User: The target is 4a-hydroxytetrahydrobiopterin dehydratase from Methanomicrobiales: MECTPDQEGLAPLTRREIADLKSQVPDWRIEEGRLIRRFETAHFMDSIALVTEIARIAKEQEHYPDIRITEYRHVDVIWYSYRYGGITQNDLIMAAKVSAFAQSRSL

The starting nanobody, numbered sequentially, is: QVQLVETGGGLVQAGGSLRLSCATSGFTFSKNLLGWYRQAPGKERELVASILTSRSTTYADSVKGRFTISRDNAKNTISLEMNSLKPDDTAVYYCNIGTLAGAPPDNWGQGTQVTVSS

The predicted pose of the binder on its target:
């Protein structure tokens, strides 16, 4: 699926809808109403390379995550739609695209 | 086993309307996104509309404003309401389980023919 522009039919998913669809993104967890996955890398430059690839995916879809690098090797990728105040379909789409990328790289 | 049965196709004049229906079984309906696809003669199958929730839908640019996808979780069905039909909408229409990031699985039904005459 492709992301939908912010003005077209977007709404926060309900807790039930997220729970039902969570099986589509099993490596992602819900924390404080956000869809989060932590990646572990070997070196700081690997963390930067991972962020760069995720940024390319995000730019293609024009929907962007919060990203944190901590302790040089922990990369948190966080999906949340600030305009709508919740997790939307675009957040799930992006989480799935990042998962497909990670799977192709054996991450 | 996943089963998808498309109905509601037919012959209609340009500007007319049709409503397609897809009966589903063999998977947990509420846990899957679903989509309508179409294949015109000599062309590749294309996504027409997809639905993640009753309010979370997407449409191909060629059908925006004319087509409406909906789902009924109680009946395990999805529908495609097609208005202002054009000859270019002539195709076999299929429903399938959608994927968020990949290609749909290879479990296509027979589809339903839509023919729009000018």
């Amino acid at each position: 699926m492709e992301c939908t522009p912010d003005q077209e039919g977007l709404a926060p998913l309900t807790r039930r809808e997220i729970a039902d669809l969570k099986s589509q993104v099993p490596d992602w967890r819900i924390e404080e109403g956000r869809l989060i996955r932590r990646f572990e890398t070997a070196h700081f430059m690997d963390s930067i390379a991972l962020v760069t690839e995720i940024a390319r995916i995000a730019k293609e879809q024009e929907h962007y995550p919060d990203i944190r690098i901590t302790e040089y090797r922990h990369v948190d990728v966080i999906w949340y739609s600030y305009r709508y105040g919740g997790i939307t379909q675009n957040d799930l789409i992006m989480a799935a695209k990042v998962s497909a990328f990670a799977q192709s790289r054996s991450l | 086993q996943v089963q998808l049965v498309e109905t509601g196709g037919g012959l209609v004049q340009a500007g007319g309307s049709l409503r397609l229906s897809c009966a589903t079984s063999g998977f947990t309906f509420s846990k899957n996104l679903l989509g309508w696809y179409r294949q015109a003669p000599g062309k590749e199958r294309e996504l027409v509309a997809s639905i993640l929730t009753s309010r979370s839908t997407t449409y191909a640019d060629s059908v925006k404003g004319r087509f409406t996808i909906s789902r009924d979780n109680a009946k395990n069905t999805i529908s495609l309401e097609m208005n202002s039909l054009k000859p270019d909408d002539t195709a076999v229409y299929y429903c399938n389980i959608g994927t968020l990031a990949g290609a749909p699985p290879d479990n296509w039904g027979q589809g339903t023919q839509v023919t729009v005459s000018s």

Expert: All structures and outcomes here are computed predictions, not measurements.

User: Does L to I at binder position 33, in CDR1, cost us any predicted binding?

Expert: No, it gains predicted binding and becomes the current lead. Leucine contacts target M1, while isoleucine also reaches L21, and binder S50, L52 and T58 join in against M1. The differently branched side chain seems to fit this hydrophobic spot better.

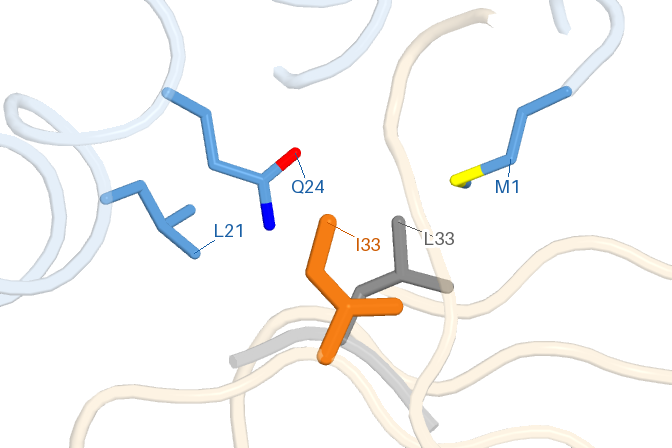
L to I at 33 near target M1, L21 and Q24, with the old side chain gray, the new one orange and target residues blue. Each close-up shows one of several predicted models, with close polar atoms joined by dashes; only those that persist from model to model count as bonds in the text.

User: Does S to F at 56, in CDR2, weaken the modelled hold?

Expert: No, the modelled hold is about the same, so the current lead stays. Serine grazes target L13 and Q89, whereas phenylalanine rests against both and A11. Binder S50 and T58 lose target M1, perhaps cancelling the gain.

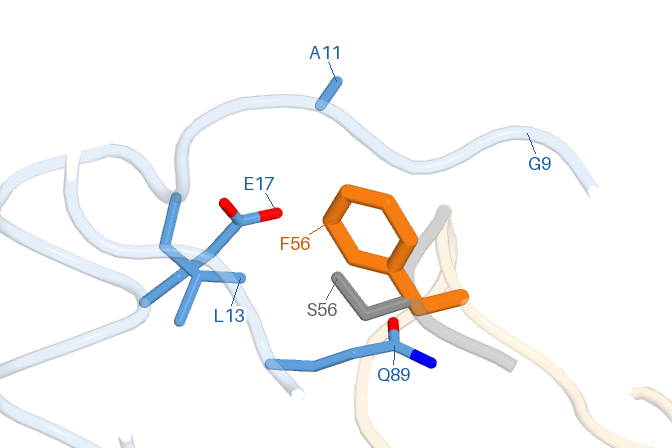
S to F at 56 near target A11, L13 and Q89.

User: True or false: T to I at 57 with T to N at 99, in CDR3, would boost predicted affinity.

Expert: False; predicted affinity goes down. Position 57 loses its backbone hydrogen bond to target Q89, while 99 goes from skimming target M1 and Q24 to a backbone bond with M1. Despite new hydrogen bonds elsewhere, the pair is dropped, and neither change can be blamed alone.

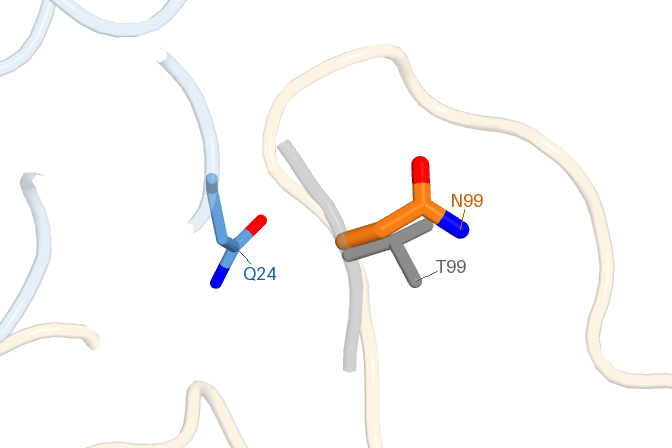
T to N at 99 near target Q24.

User: Would A to D at 101, in CDR3, disrupt modelled binding?

Expert: Yes, modelled binding suffers. Alanine sits against target A96 and K97, but with aspartate the binder cannot be placed reliably. This spot may prefer a small, uncharged group.

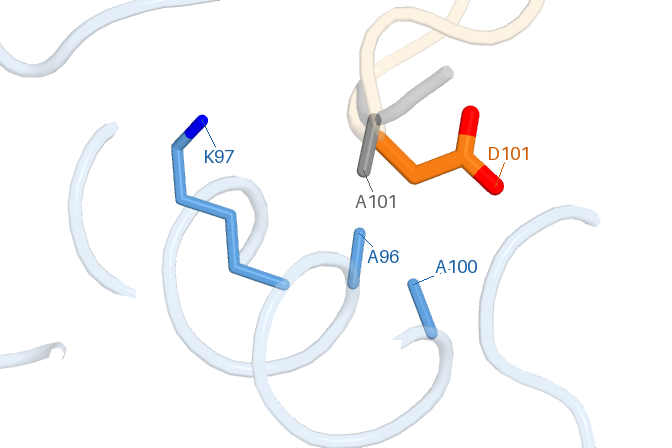
A to D at 101 near target A96, K97 and A100.

User: Does I to R at 33 cost us any predicted binding?

Expert: Yes, a great deal is predicted to be lost. Isoleucine nestles against target M1 and L21, while arginine leaves the binding arrangement uncertain. A long, charged side chain probably suits those greasy neighbours poorly.

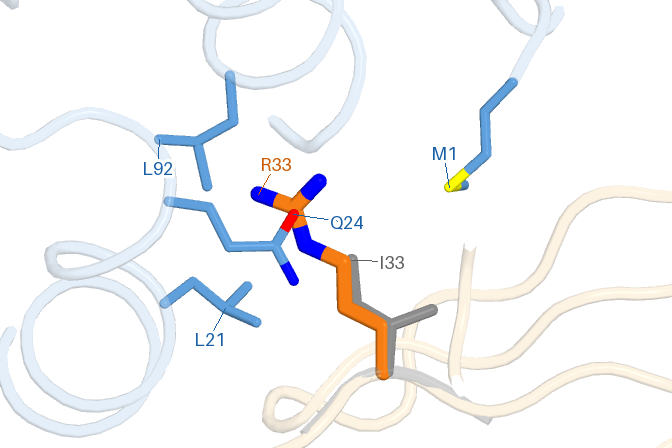
I to R at 33, laid onto the earlier design's pose, near target M1, L21 and Q24.

User: Does L to F at 52, in CDR2, together with S to F at 56 weaken the modelled hold?

Expert: No, the modelled hold becomes much firmer, making this the current lead. Position 52 moves from target M1, L21 and Q89 to E17, D20 and L21 along a helix. Position 56, formerly marginal, now meets target M1, L13, L21, Q89 and I93, and binder R55 gains target L13 and T14. Since F56 alone made little difference, the rings may cooperate, with F56 filling space that 52 vacates.

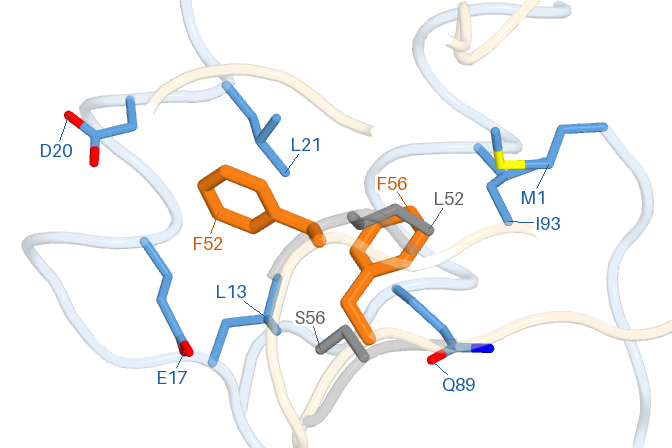
L to F at 52 and S to F at 56 near target M1, L13, E17, D20, L21, Q89 and I93.

User: True or false: F to I at 52 would boost predicted affinity.

Expert: False; predicted affinity falls. Isoleucine leaves target E17 and D20 for M1, L21 and Q89, the original leucine's partners. Binder R55 also loses its packing with target L13, T14 and E17. The flat ring appears to support the neighbouring contacts better.

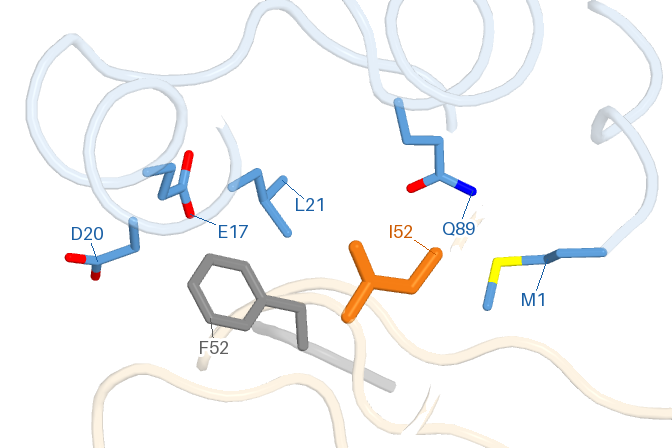
F to I at 52 near target M1, E17, D20, L21 and Q89.

User: Would A to K at 101 disrupt modelled binding?

Expert: Yes, modelled binding is badly disrupted. Lysine gives up alanine's contact with target A96 and lies against target S99 and A100 instead. With both charges faring poorly, a small neutral residue looks preferable.

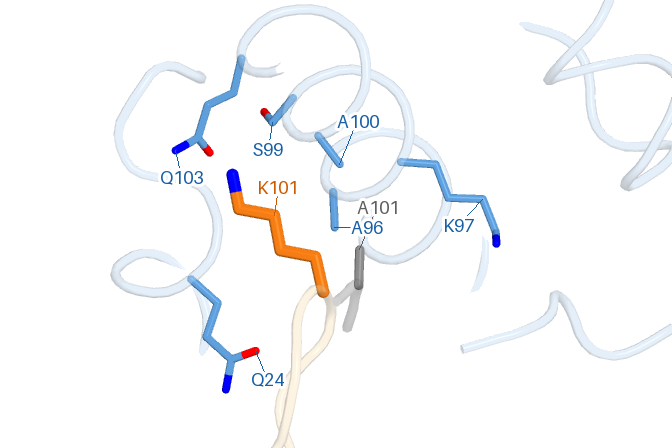
A to K at 101 near target A96, S99 and A100.

User: Does L to Y at 100, in CDR3, cost us any predicted binding?

Expert: Yes, predicted binding drops sharply. Leucine lies against target Q24, L92, I93 and A96. Tyrosine loses A96 but adds M1, L21 and Q89, including hydrogen bonds. Meanwhile binder T53 loses target E17 and binder R55 loses target L13, so the larger ring may gain its contacts at CDR2's expense.

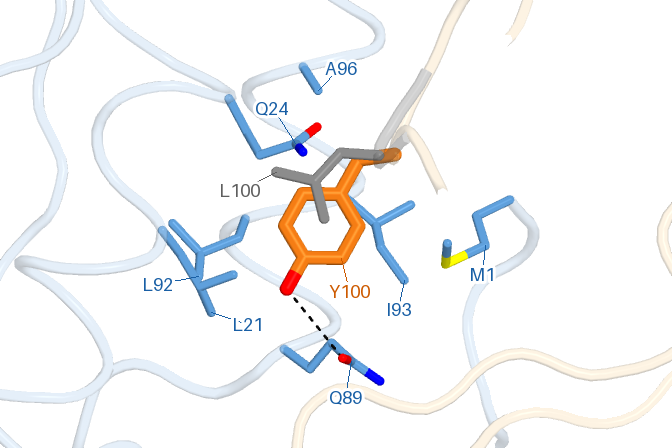
L to Y at 100 near target M1, L21, Q24, Q89, L92 and I93.

User: Does K to Y at 31, in CDR1, weaken the modelled hold?

Expert: Yes, the modelled hold is reduced. Both side chains only brush target D20, so the contacts don't explain it. Losing a positive charge near that acid is one possibility.

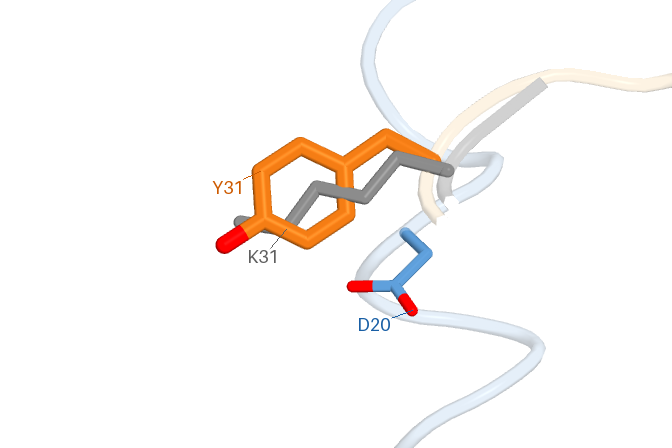
K to Y at 31 near target D20.

User: True or false: I to W at 33 would boost predicted affinity.

Expert: False; predicted affinity falls steeply. Tryptophan keeps target M1 but trades L21 for Q89, while binder T53 and R55 lose target E17 and L13 respectively. Hydrophobicity alone seems insufficient: this site probably needs a compact residue.

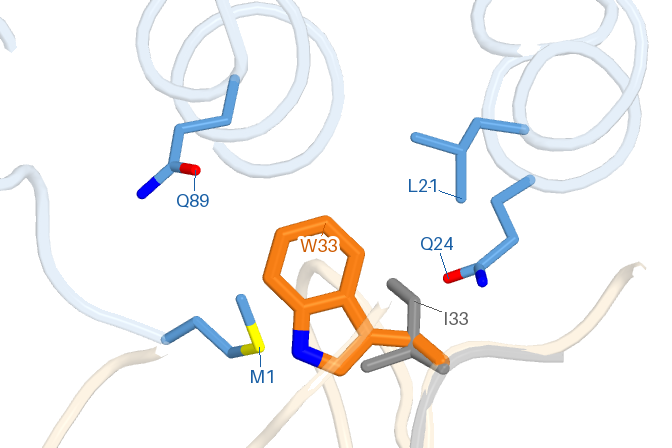
I to W at 33 near target M1, L21 and Q89.

User: Would F to Y at 52 disrupt modelled binding?

Expert: Yes, modelled binding weakens. Tyrosine keeps target E17, D20 and L21 and adds a hydrogen bond to D20, but binder R55 loses target L13 and T14. Accommodating the hydroxyl may cost more than its bond returns.

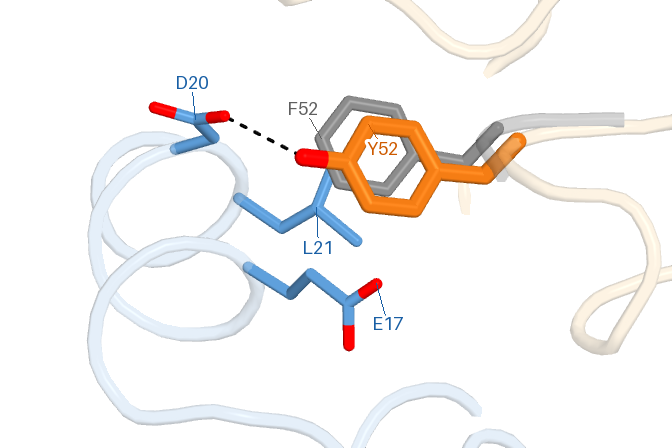
F to Y at 52 near target E17, D20 and L21.

User: Does F to G at 52 with F to W at 56 cost us any predicted binding?

Expert: Yes, the predicted loss is large. Glycine has no lasting contact where the ring met target E17, D20 and L21. Tryptophan keeps target M1, L13 and Q89 but loses L21 and I93. Both positions thus abandon L21, though their separate costs are unknown.

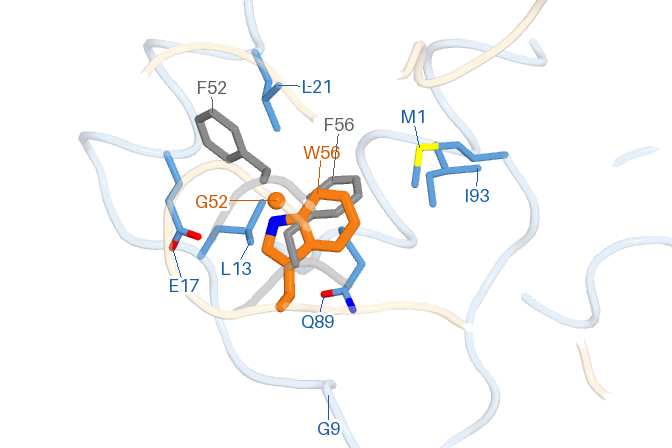
F to G at 52 and F to W at 56 near target M1, L13, E17, L21, Q89 and I93.

User: Do R to K at 55 and T to S at 57, both in CDR2, weaken the modelled hold?

Expert: Yes, the modelled hold is far weaker. Arginine lies along target L13, T14 and E17, forming a salt bridge with E17, whereas lysine merely grazes target Q89. Serine loses threonine's backbone hydrogen bond to Q89. Either loss could matter.

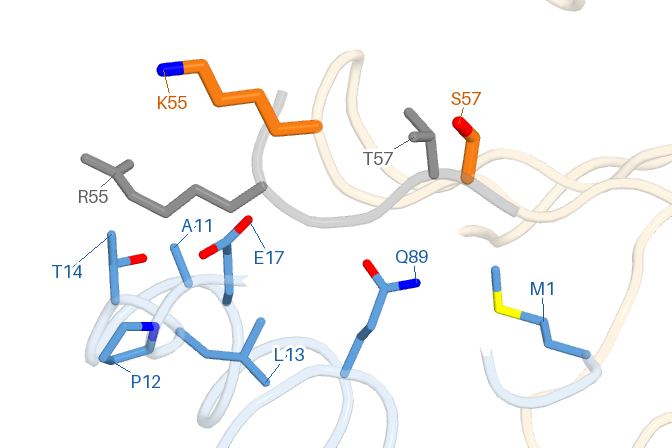
R to K at 55 and T to S at 57 near target L13, T14, E17 and Q89.

User: True or false: S to G at 50 with T to L at 53, both in CDR2, would boost predicted affinity.

Expert: False; predicted affinity goes far down. Glycine loses serine's faint contact with target M1. Leucine touches target E17 and L21 but cannot make threonine's side-chain hydrogen bond to E17. The binder shifts, and its F52 leaves target E17 and D20. Either change could be responsible.

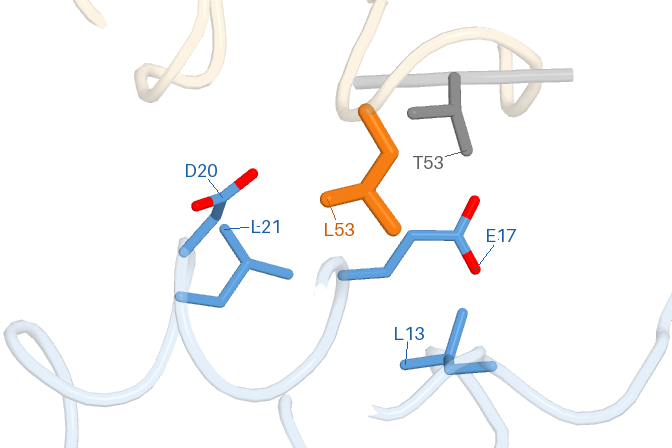
T to L at 53 near target E17 and L21.

User: Would G to I at 98 with A to I at 101, both in CDR3, disrupt modelled binding?

Expert: Yes, severely, according to the prediction. Position 98 goes from skimming target Q24 to pressing against M1, and 101 keeps target A96. The binder repositions, its I33 losing target M1 and its F52 losing target E17 and D20. The combined bulk may be too much.

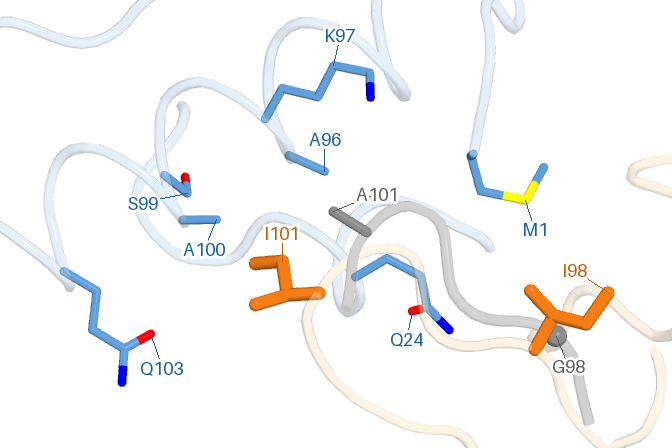
G to I at 98 and A to I at 101 near target M1, Q24 and A96.

User: Does R to K at 55 alone cost us any predicted binding?

Expert: Yes, much predicted binding is lost even with binder T57 intact. Lysine again misses target L13, T14 and E17, and binder F52 and F56 lose target D20 and I93 respectively. Positive charge is apparently not enough; arginine's reach and flat tip probably matter.

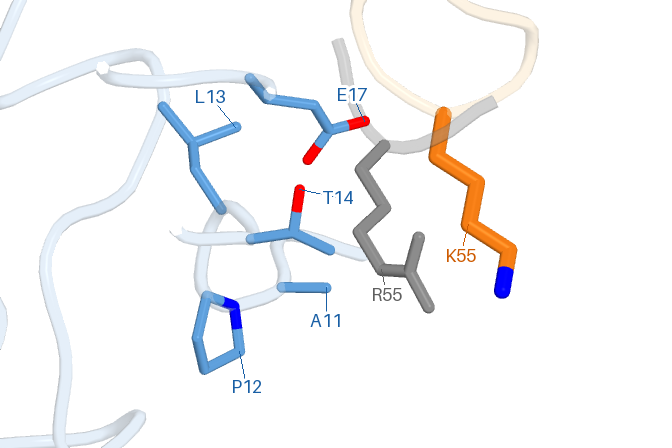
R to K at 55 near target L13, T14 and E17.

User: Does R to M at 55 weaken the modelled hold?

Expert: Yes, the modelled hold is greatly reduced. Methionine contacts target G9 instead of L13, T14 and E17, and cannot form the salt bridge. Together with lysine, this suggests the site needs both arginine's shape and its charge.

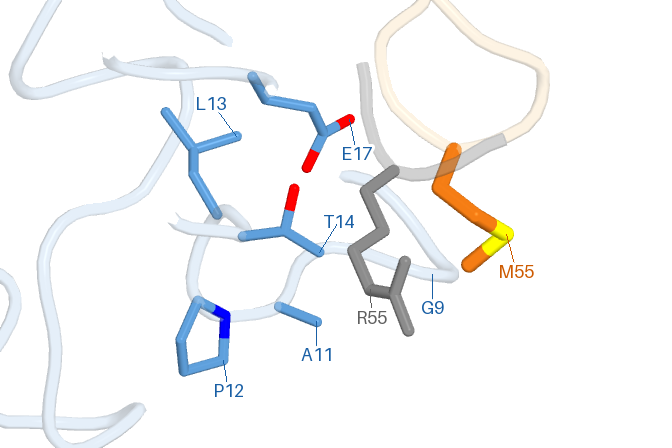
R to M at 55 near target G9, L13, T14 and E17.

User: True or false: G to A at 98 would boost predicted affinity.

Expert: True, predicted affinity goes up, and this becomes the current lead. Glycine brushes target Q24 and alanine brushes M1, which hardly explains the gain. The methyl group might steady CDR3 while adding little bulk.

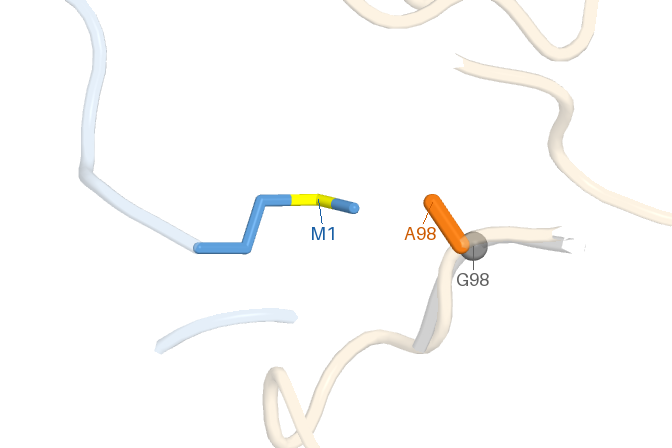
G to A at 98 near target M1.

User: Which design is best overall?

Expert: That last one, predicted to bind far better than the start, with a confidently modelled interface. It carries L to I at 33, L to F at 52, S to F at 56 and G to A at 98: QVQLVETGGGLVQAGGSLRLSCATSGFTFSKNILGWYRQAPGKERELVASIFTSRFTTYADSVKGRFTISRDNAKNTISLEMNSLKPDDTAVYYCNIATLAGAPPDNWGQGTQVTVSS

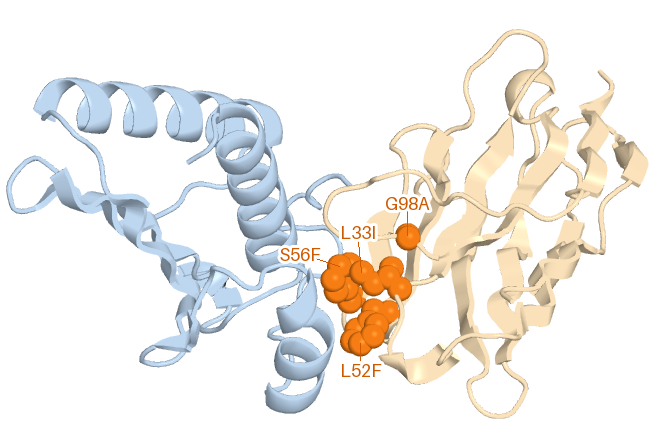
The final complex, with the target pale blue, the binder pale orange and side chains that differ from the start as orange spheres.

User: What does this target want from a binder?

Expert: The predictions favor well-fitted hydrophobic side chains around target M1, L13, L21, L92 and I93. On the binder, that means compact isoleucine at 33, phenylalanines together at 52 and 56, and leucine at 100. Arginine is favored at 55, against target L13, T14 and E17, although its salt bridge is not evident in the final model. Alanine suits 98 and 101.

The final model also keeps hydrogen bonds from binder T53 to target E17 and from the binder backbone at 57 and 100 to target Q89 and Q24. Framework K64 forms a salt bridge with target E8. None of these bonds is tested in isolation.

The predictions argue against arginine or tryptophan at 33, charge at 101, tyrosine at 31, 52 or 100, and lysine or methionine at 55. Above all, they disfavor adding local contacts that pull CDR2 away from target L13 and E17.